# Nanobody changes against a beta-hydroxyacyl-ACP dehydratase

The target is a beta-hydroxyacyl-ACP dehydratase from Planctomycetota.

Target sequence: MRLELEIVHLDPDAGRVAATHAVRSQDAYLADHFSGFPILPGVLMLEAMVEAARRLLAQRDPSLGRHVLGRARAIKYGAMVRPGRSLEVEVALHAEPEPGVFEFRGVGTVAEPGEPEPRTAVSGRFTLRPIRQDRG

Starting nanobody, numbered sequentially along the chain: EVQLVESGGGLVQTGDSLRLSCAASGSTFGYLSMAWFRQAPGKQRELVARVGISNATYYADFAKVRFTISRDTAKQTVYLQMSSLRPEDTAVYYCAVSWLGPYYWGQGTQVTVSS

Co-folded model of the target and the binder:
Amino acid sequence: MRLELEIVHLDPDAGRVAATHAVRSQDAYLADHFSGFPILPGVLMLEAMVEAARRLLAQRDPSLGRHVLGRARAIKYGAMVRPGRSLEVEVALHAEPEPGVFEFRGVGTVAEPGEPEPRTAVSGRFTLRPIRQDRG
Amino acid sequence: EVQLVESGGGLVQTGDSLRLSCAASGSTFGYLSMAWFRQAPGKQRELVARVGISNATYYADFAKVRFTISRDTAKQTVYLQMSSLRPEDTAVYYCAVSWLGPYYWGQGTQVTVSS
């Protein structure tokens, strides 16, 4: 599944990235789930955080090869993200537990009209690891 | 690191306007979720307005008509335009930026509205 992600803020030195995904009623992923109750699937919320992290790594160290999702842990899902809403994603580089493996913390939120604070839709920790084809 | 500097506060009369500014330094925080809060003596800090990463805005009920939040990303600055000020708007106004949950706060700027 491909997710359109707009990078809004990227700070490679601080290890921070912020991005958004606008959920539209015509998005193909809605057709496969809950045809009478369309929402952004949780797997795509995680994908949004992963893609944001991948963009951050590429800017932080352009000499790194491609990275893919390694482990995801403590992933918690909360509020639904419906068509007409945006998932607001924040991801921070937390650690490098092994050479070339990076751990991130992420949160995705959604603002509901009339509510003072956005609701958490997803949060958790995950790693990005190199694609093994590039072993030297 | 994160430093937020508010300005534009002061003593004004009922009915006046003020424009508060909050400049972020060090990093590009003008694209993040940013907010204005206020705290009157003896009261809890309350949200006035926020602008999210997606540019969605929220206003507290007391602010919806009289206040406007905006930002200038080129200057990394968020503004609160306040009009038709009333004595009950008297408070310290704080700029805040949200990152992974917690707010980072400025030092605050005093707004005092006399009768």
């Amino acid at each position: 599944m491909r997710l359109e992600l707009e990078i809004v803020h990227l700070d490679p030195d601080a290890g921070r990235v912020a991005a958004t995904h606008a959920v539209r009623s015509q998005d193909a992923y809605l057709a496969d789930h809950f045809s009478g109750f369309p929402i952004l699937p949780g797997v795509l919320m995680l994908e949004a955080m992963v893609e944001a992290a991948r963009r951050l790594l590429a800017q932080r160290d352009p000499s790194l090869g491609r990275h893919v999702l390694g482990r995801a842990r403590a992933i918690k899902y909360g509020a639904m993200v419906r068509p007409g809403r945006s998932l607001e994603v924040e991801v921070a580089l937390h650690a490098e537990p092994e050479p070339g493996v990076f751990e991130f913390r992420g949160v995705g939120t959604v603002a509901e009209p009339g509510e003072p604070e956005p609701r958490t839709a997803v949060s958790g920790r995950f790693t990005l690891r190199p694609i093994r084809q590039d072993r030297g | 690191e994160v430093q937020l500097v508010e300005s534009g506060g002061g003593l004004v009369q009922t009915g006046d306007s003020l424009r508060l500014s909050c400049a972020a330094s060090g990093s590009t925080f003008g694209y993040l979720s940013m907010a204005w809060f206020r705290q009157a003596p003896g009261k809890q800090r309350e949200l006035v307005a926020r602008v999210g990463i997606s540019n969605a805005t929220y206003y507290a009920d007391f602010a919806k008509v009289r206040f406007t939040i905006s930002r200038d990303t080129a200057k990394q600055t968020v503004y609160l335009q306040m009009s038709s000020l009333r004595p009950e708007d008297t408070a310290v106004y704080y700029c805040a930026v949200s990152w992974l949950g917690p707010y980072y706060w400025g030092q605050g700027t005093q707004v005092t509205v006399s009768s």

All structures here are computer models, and all effects on binding are predicted from them rather than measured.

## Ile53→Leu

Does it matter where a side chain branches? The binder's Ile53, in CDR2, rests against target Val8, Thr20, Glu88 and Glu90.

Swapping it for leucine leaves predicted affinity about the same, so the starting design remains the running best. Leu53 keeps a backbone hydrogen bond to target Glu88 and trades the other three neighbors for Ala18. Either hydrophobic shape seems to fit.

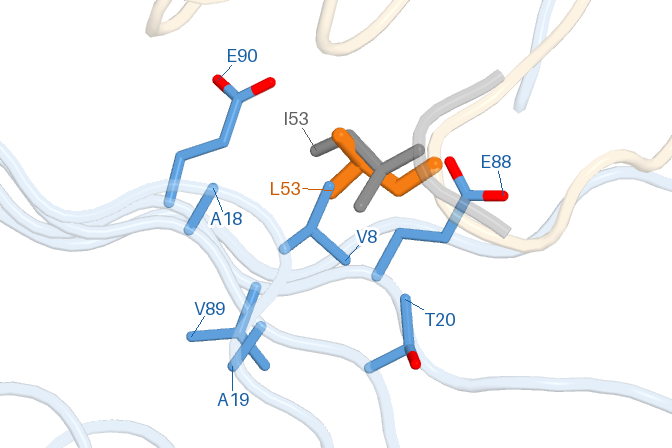
Ile53→Leu near target Val8, Ala18, Thr20, Glu88 and Glu90, with the old side chain gray, the new one orange and target residues blue. The close-ups each come from a single predicted structure, whose polar contacts are dashed; some don't hold up in repeat predictions, and the text doesn't count them.

## Leu32→Met/Tyr58→Lys

What about two long, flexible side chains? In CDR1, Leu32 grazes target Ala18, while Tyr58 in CDR2 lies along the target's Gly114–Pro116 loop.

The pair is predicted to impair binding severely and is dropped. The model cannot place this binder reliably, so contacts offer no explanation.

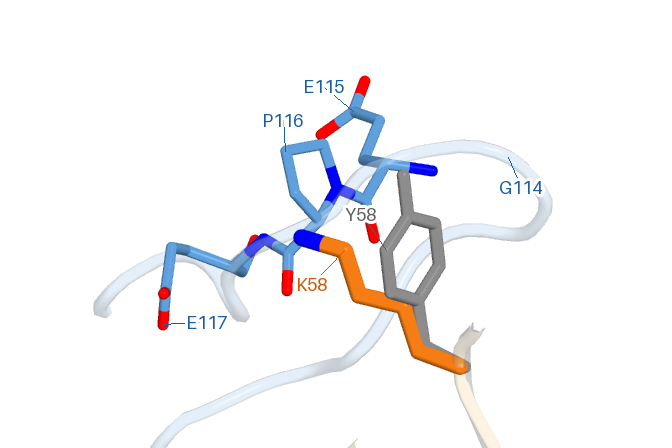
Tyr58→Lys, laid onto the earlier pose, beside target Gly114 through Glu117.

## Gly52→Ser/Tyr58→Asn

How do small polar residues fare in CDR2? Gly52 only brushes target Glu88, and Tyr58 covers target Gly114, Glu115 and Pro116.

The variant is roughly level by the score and is not kept. Ser52 hydrogen-bonds to Glu88, while Asn58 retains only Pro116. A gain and a loss may be canceling.

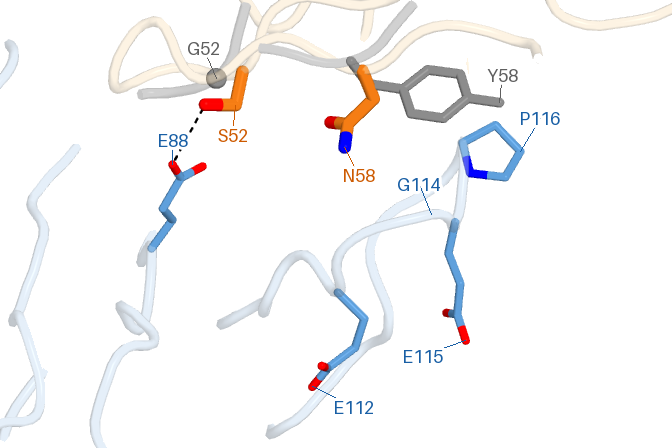
Gly52→Ser/Tyr58→Asn with target Glu88, Gly114, Glu115 and Pro116.

## Tyr31→Arg/Asn55→Asp

What happens when both loops take on charge? Tyr31 in CDR1 leans on target Val8 and His9; Asn55 in CDR2 has no lasting contact.

Predicted affinity is higher, and this becomes the running best. Arg31 forms a salt bridge with target Glu6 and still touches Val8, now with a hydrogen bond between their backbones. Asp55 stays clear of the target, so arginine is the likelier cause, though the two are not tested apart.

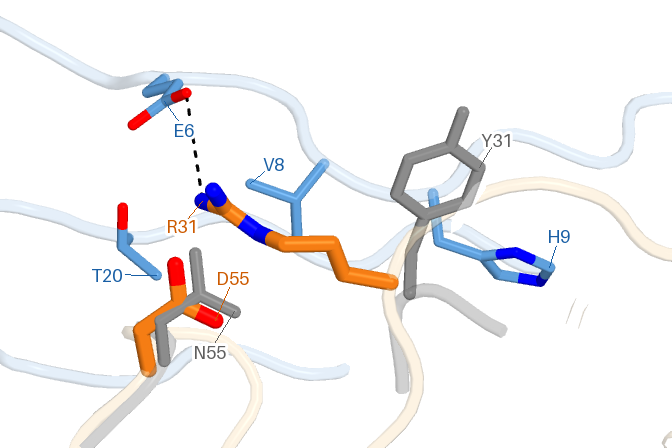
Tyr31→Arg/Asn55→Asp with target Glu6, Val8, His9 and Thr20.

## Gly52→Ala/Ser54→Asn

Can CDR2 carry slightly larger residues around target Glu88? Gly52 skims that glutamate, and Ser54 hydrogen-bonds to it through both side chain and backbone.

These changes are expected to hurt badly and are discarded. Ala52 adds little contact. Asn54 keeps the backbone bond, but its side chain bonds to target Ser86 instead, and the binder's Arg31 loses its backbone bond to target Val8. Giving up serine's hold on Glu88 may be part of the cost.

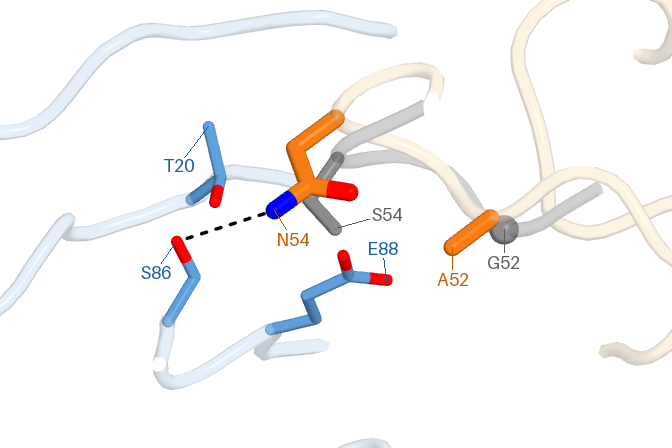
Gly52→Ala/Ser54→Asn with target Thr20, Ser86 and Glu88.

## Tyr58→Asn

What does asparagine at 58 do by itself? The tyrosine it replaces still spans target Gly114 to Pro116.

This design is inferior by the score, so tyrosine stays. Asn58 touches Pro116 and hydrogen-bonds to the backbone of Glu115, but the binder's Tyr103 loses its bond to target Glu117. Even with a new salt bridge from binder Arg50 to target Glu88, polar contacts apparently do not replace the broad ring.

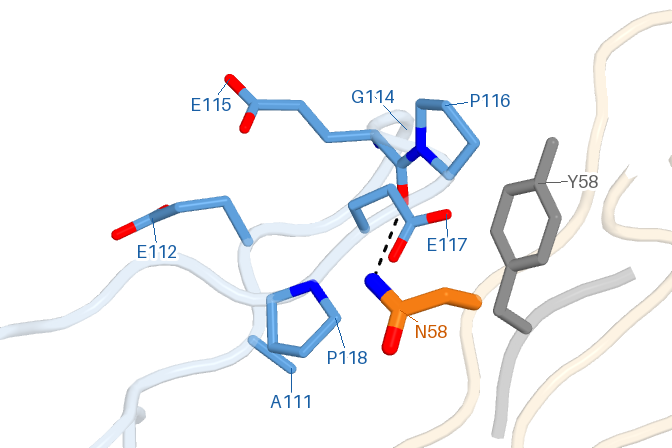
Tyr58→Asn beside the target loop that includes Gly114, Glu115, Pro116 and Glu117.

## Gly30→Tyr/Tyr103→Phe

What if CDR1 gains a ring and CDR3 sheds a hydroxyl? Gly30 lightly touches target Val8 and His9, and Tyr103 hydrogen-bonds to target Glu117.

Predicted affinity is far lower, and neither change is kept. Tyr30 meets His9, but the binder's Arg31 loses both its salt bridge and its backbone bond. Phe103 has no hydroxyl to offer Glu117. Either disruption could be responsible.

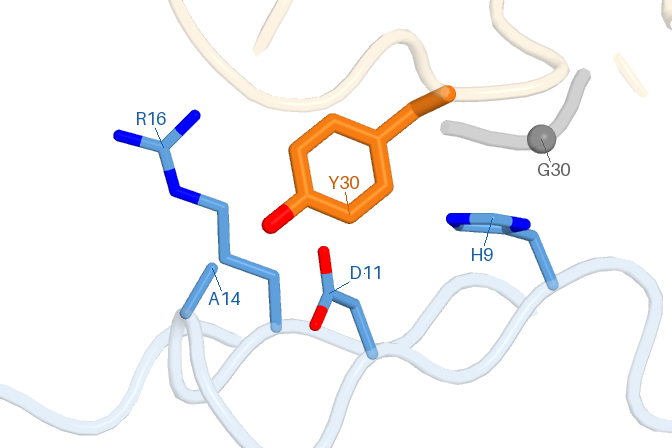
Gly30→Tyr, with the old binder laid onto the new pose, near target His9, Asp11 and Arg16.

## Ser27→Asp/Arg31→Leu

How does CDR1 respond to an acid and a leucine? Ser27 is in faint contact with target Asp11, while Arg31 engages target Glu6 and Val8.

The combination is predicted to impair binding and is set aside. Neither new residue holds a steady contact. Leucine cannot form the salt bridge, and Asp27 may be repelled by the target's Asp11.

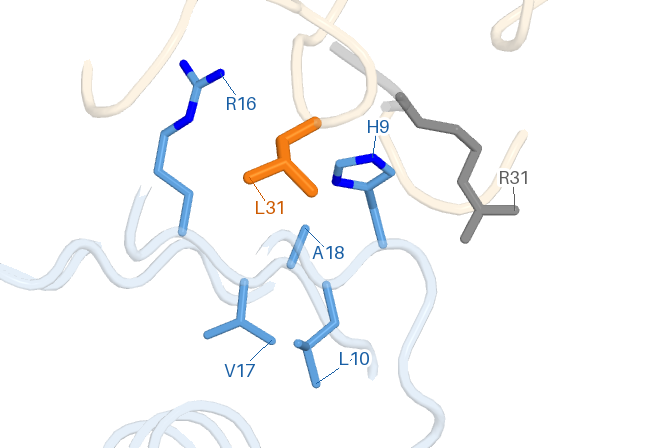
Arg31→Leu, with the old binder laid onto the new pose, near target His9, Arg16 and Ala18.

## Tyr58→Asp/Tyr103→Phe

Can both tyrosines at the target's loop be exchanged? Tyr58 sits against target Gly114–Pro116, and Tyr103 bonds to target Glu117.

The result is far inferior by the score, and both tyrosines remain. No trustworthy pose emerges, though an aspartate beside a glutamate-rich loop could plausibly be repelled.

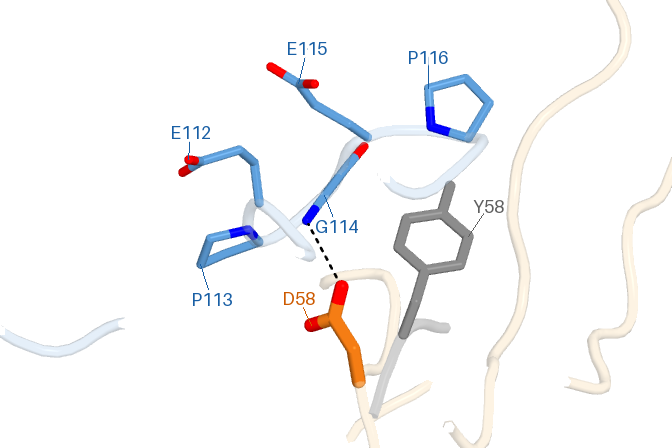
Tyr58→Asp near target Glu112, Gly114, Glu115 and Pro116.

## Phe29→Gly/Tyr103→Phe

What if a CDR1 side chain goes altogether, along with the CDR3 hydroxyl? Phe29 now bonds to target His9 through its backbone, and Tyr103 to target Glu117.

This is expected to hurt greatly and is not adopted. The binder's placement is too uncertain to read. Glycine might loosen CDR1, but its effect cannot be separated from that of Phe103.

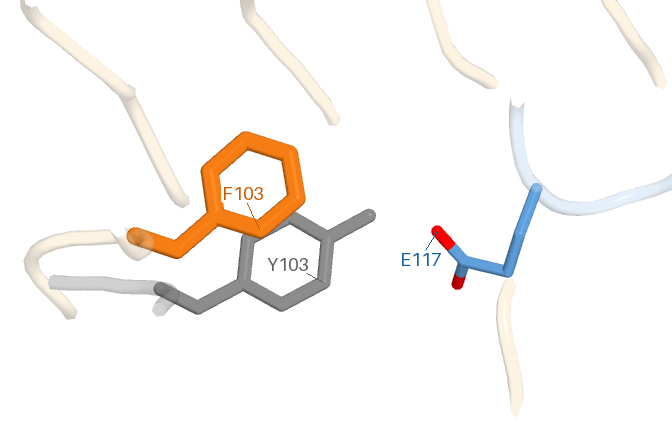
Tyr103→Phe, laid onto the earlier pose, beside target Glu117.

## Arg31→Lys/Tyr103→Glu

Will lysine and glutamate serve at these two positions? Arg31 pairs with target Glu6, and Tyr103 with target Glu117.

Predicted affinity is much lower, leaving the running best in place. The model settles on no clear complex. Lysine preserves the charge at 31, so a reasonable suspect is Glu103, which would face another acid.

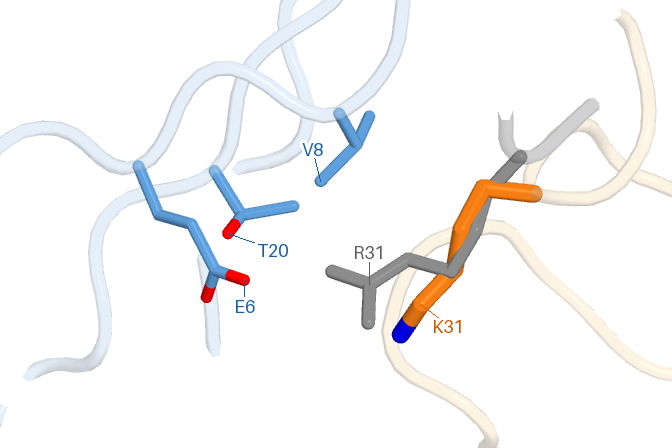
Arg31→Lys near target Glu6, Val8 and Thr20.

## Thr28→Asn/Phe29→Leu/Ile53→Leu/Tyr58→Asn

What comes of a step across CDR1 and CDR2? Thr28 brushes target His9, and Phe29 bonds to it. Ile53 touches target Val8, Thr20 and Glu88, while Tyr58 covers the target's loop.

Predicted binding hardly moves, and the set is not carried forward. Asn28 and Leu29 behave like their predecessors, and Leu53 trades Thr20 for Ala18 and adds a backbone bond to Glu88. Asn58 again comes with the loss of the binder's Tyr103 bond. Since Asn58 alone was predicted to hurt, the other changes may be compensating.

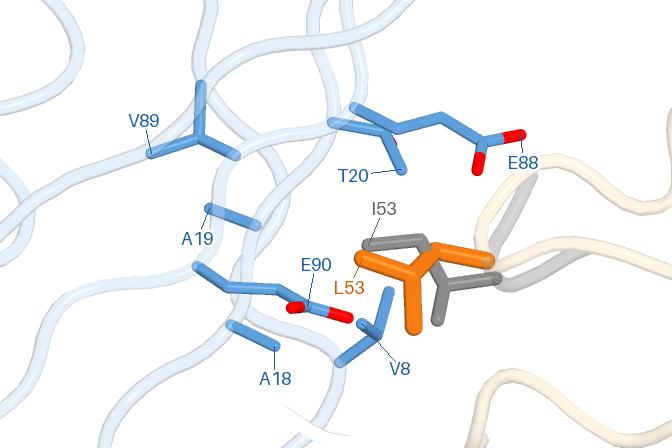
Ile53→Leu among target Val8, Ala18, Thr20 and Glu88.

## Tyr58→Ile

Can a branched hydrocarbon stand in for a ring? Tyr58 contacts target Gly114, Glu115 and Pro116.

Isoleucine is predicted to impair binding sharply and is rejected. There is no dependable pose to inspect, but hydrophobicity alone seems insufficient. A flat aromatic face probably suits the proline and neighboring backbone better.

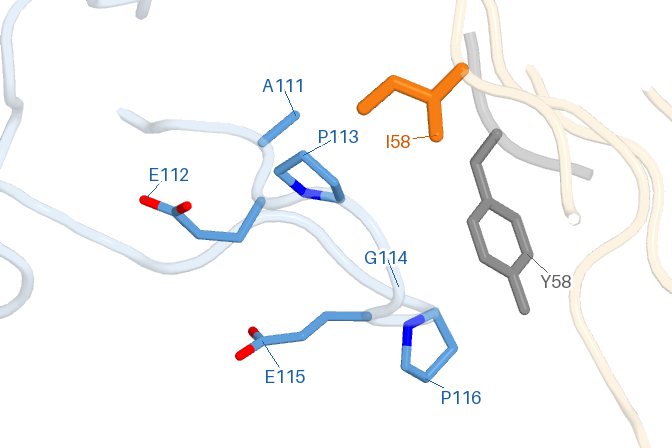
Tyr58→Ile beside target Gly114, Glu115 and Pro116.

## Trp99→Phe

How about a smaller ring in CDR3? Trp99 currently lies across target Arg16, Val17, Ala18 and Glu90.

Phenylalanine is superior by the score and joins the running best. It exchanges Ala18 for target Val91, while the binder's neighboring Leu100 gains target Ala92 and Gly106. The compact ring may let CDR3 settle more closely against the strands.

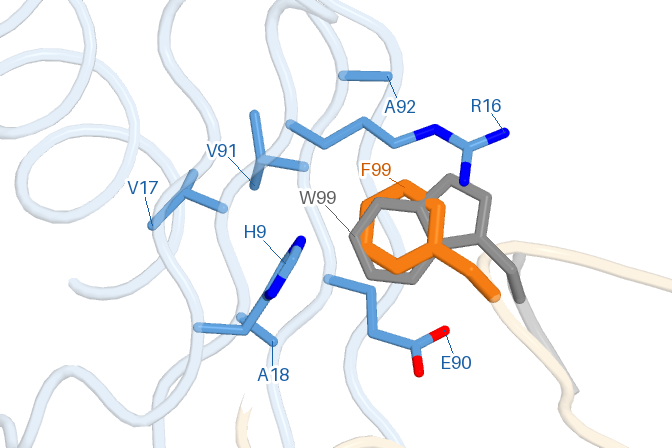
Trp99→Phe among target Arg16, Val17, Ala18, Glu90 and Val91.

## Phe29→Leu/Ser33→Ala/Gly52→Ser/Ile53→Leu

What do these changes do alongside Phe99? Phe29 bonds to target His9, and Ser33 has no stable contact. Gly52 grazes target Glu88, and Ile53 touches target Val8, Thr20 and Glu88.

Together they are expected to help, and they are kept. Leu29 preserves the backbone bond, Ala33 stays off the target, and Leu53 holds Val8 and Glu88. Ser52 adds a hydrogen bond to Glu88, a plausible source of the gain, although no variant isolates it.

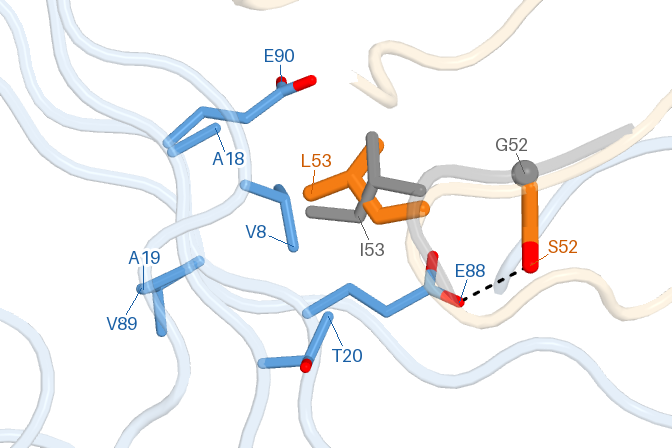
Gly52→Ser and Ile53→Leu near target Val8, Thr20, Glu88 and Glu90.

## The resulting design and the target's preferences

The best design overall carries Phe29→Leu/Tyr31→Arg/Ser33→Ala/Gly52→Ser/Ile53→Leu/Asn55→Asp/Trp99→Phe. Its modeled interface is confident, and its predicted affinity is far higher than at the start.

Final sequence: EVQLVESGGGLVQTGDSLRLSCAASGSTLGRLAMAWFRQAPGKQRELVARVSLSDATYYADFAKVRFTISRDTAKQTVYLQMSSLRPEDTAVYYCAVSFLGPYYWGQGTQVTVSS

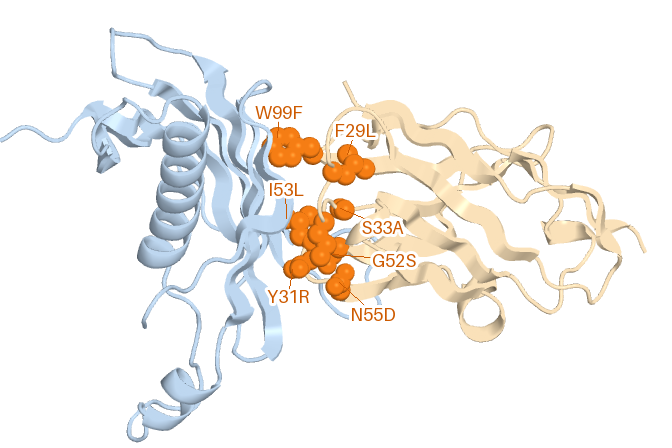
The whole final complex, with the target pale blue, the binder pale orange and side chains that differ from the start as orange spheres.

Along the target's strands, the predictions favor polar partners for exposed glutamates: binder Arg31 for target Glu6, and binder Ser52 and Ser54 for target Glu88. The backbone of binder residues 28 and 29 holds target His9. Hydrophobic contact comes from leucine or isoleucine at binder position 53, beside target Val8, and from binder Phe99 and Leu100 around target Glu90 and Ala92. At 99, phenylalanine is preferred to tryptophan.

At the target's Gly114–Pro116 loop, the predictions favor keeping binder Tyr58. They lean against acids at binder positions 58 and 103, removing the Tyr103 hydroxyl, bulk at 30, glycine at 29, leucine at 31 and asparagine at 54, though each of those was tried only in combination with another change.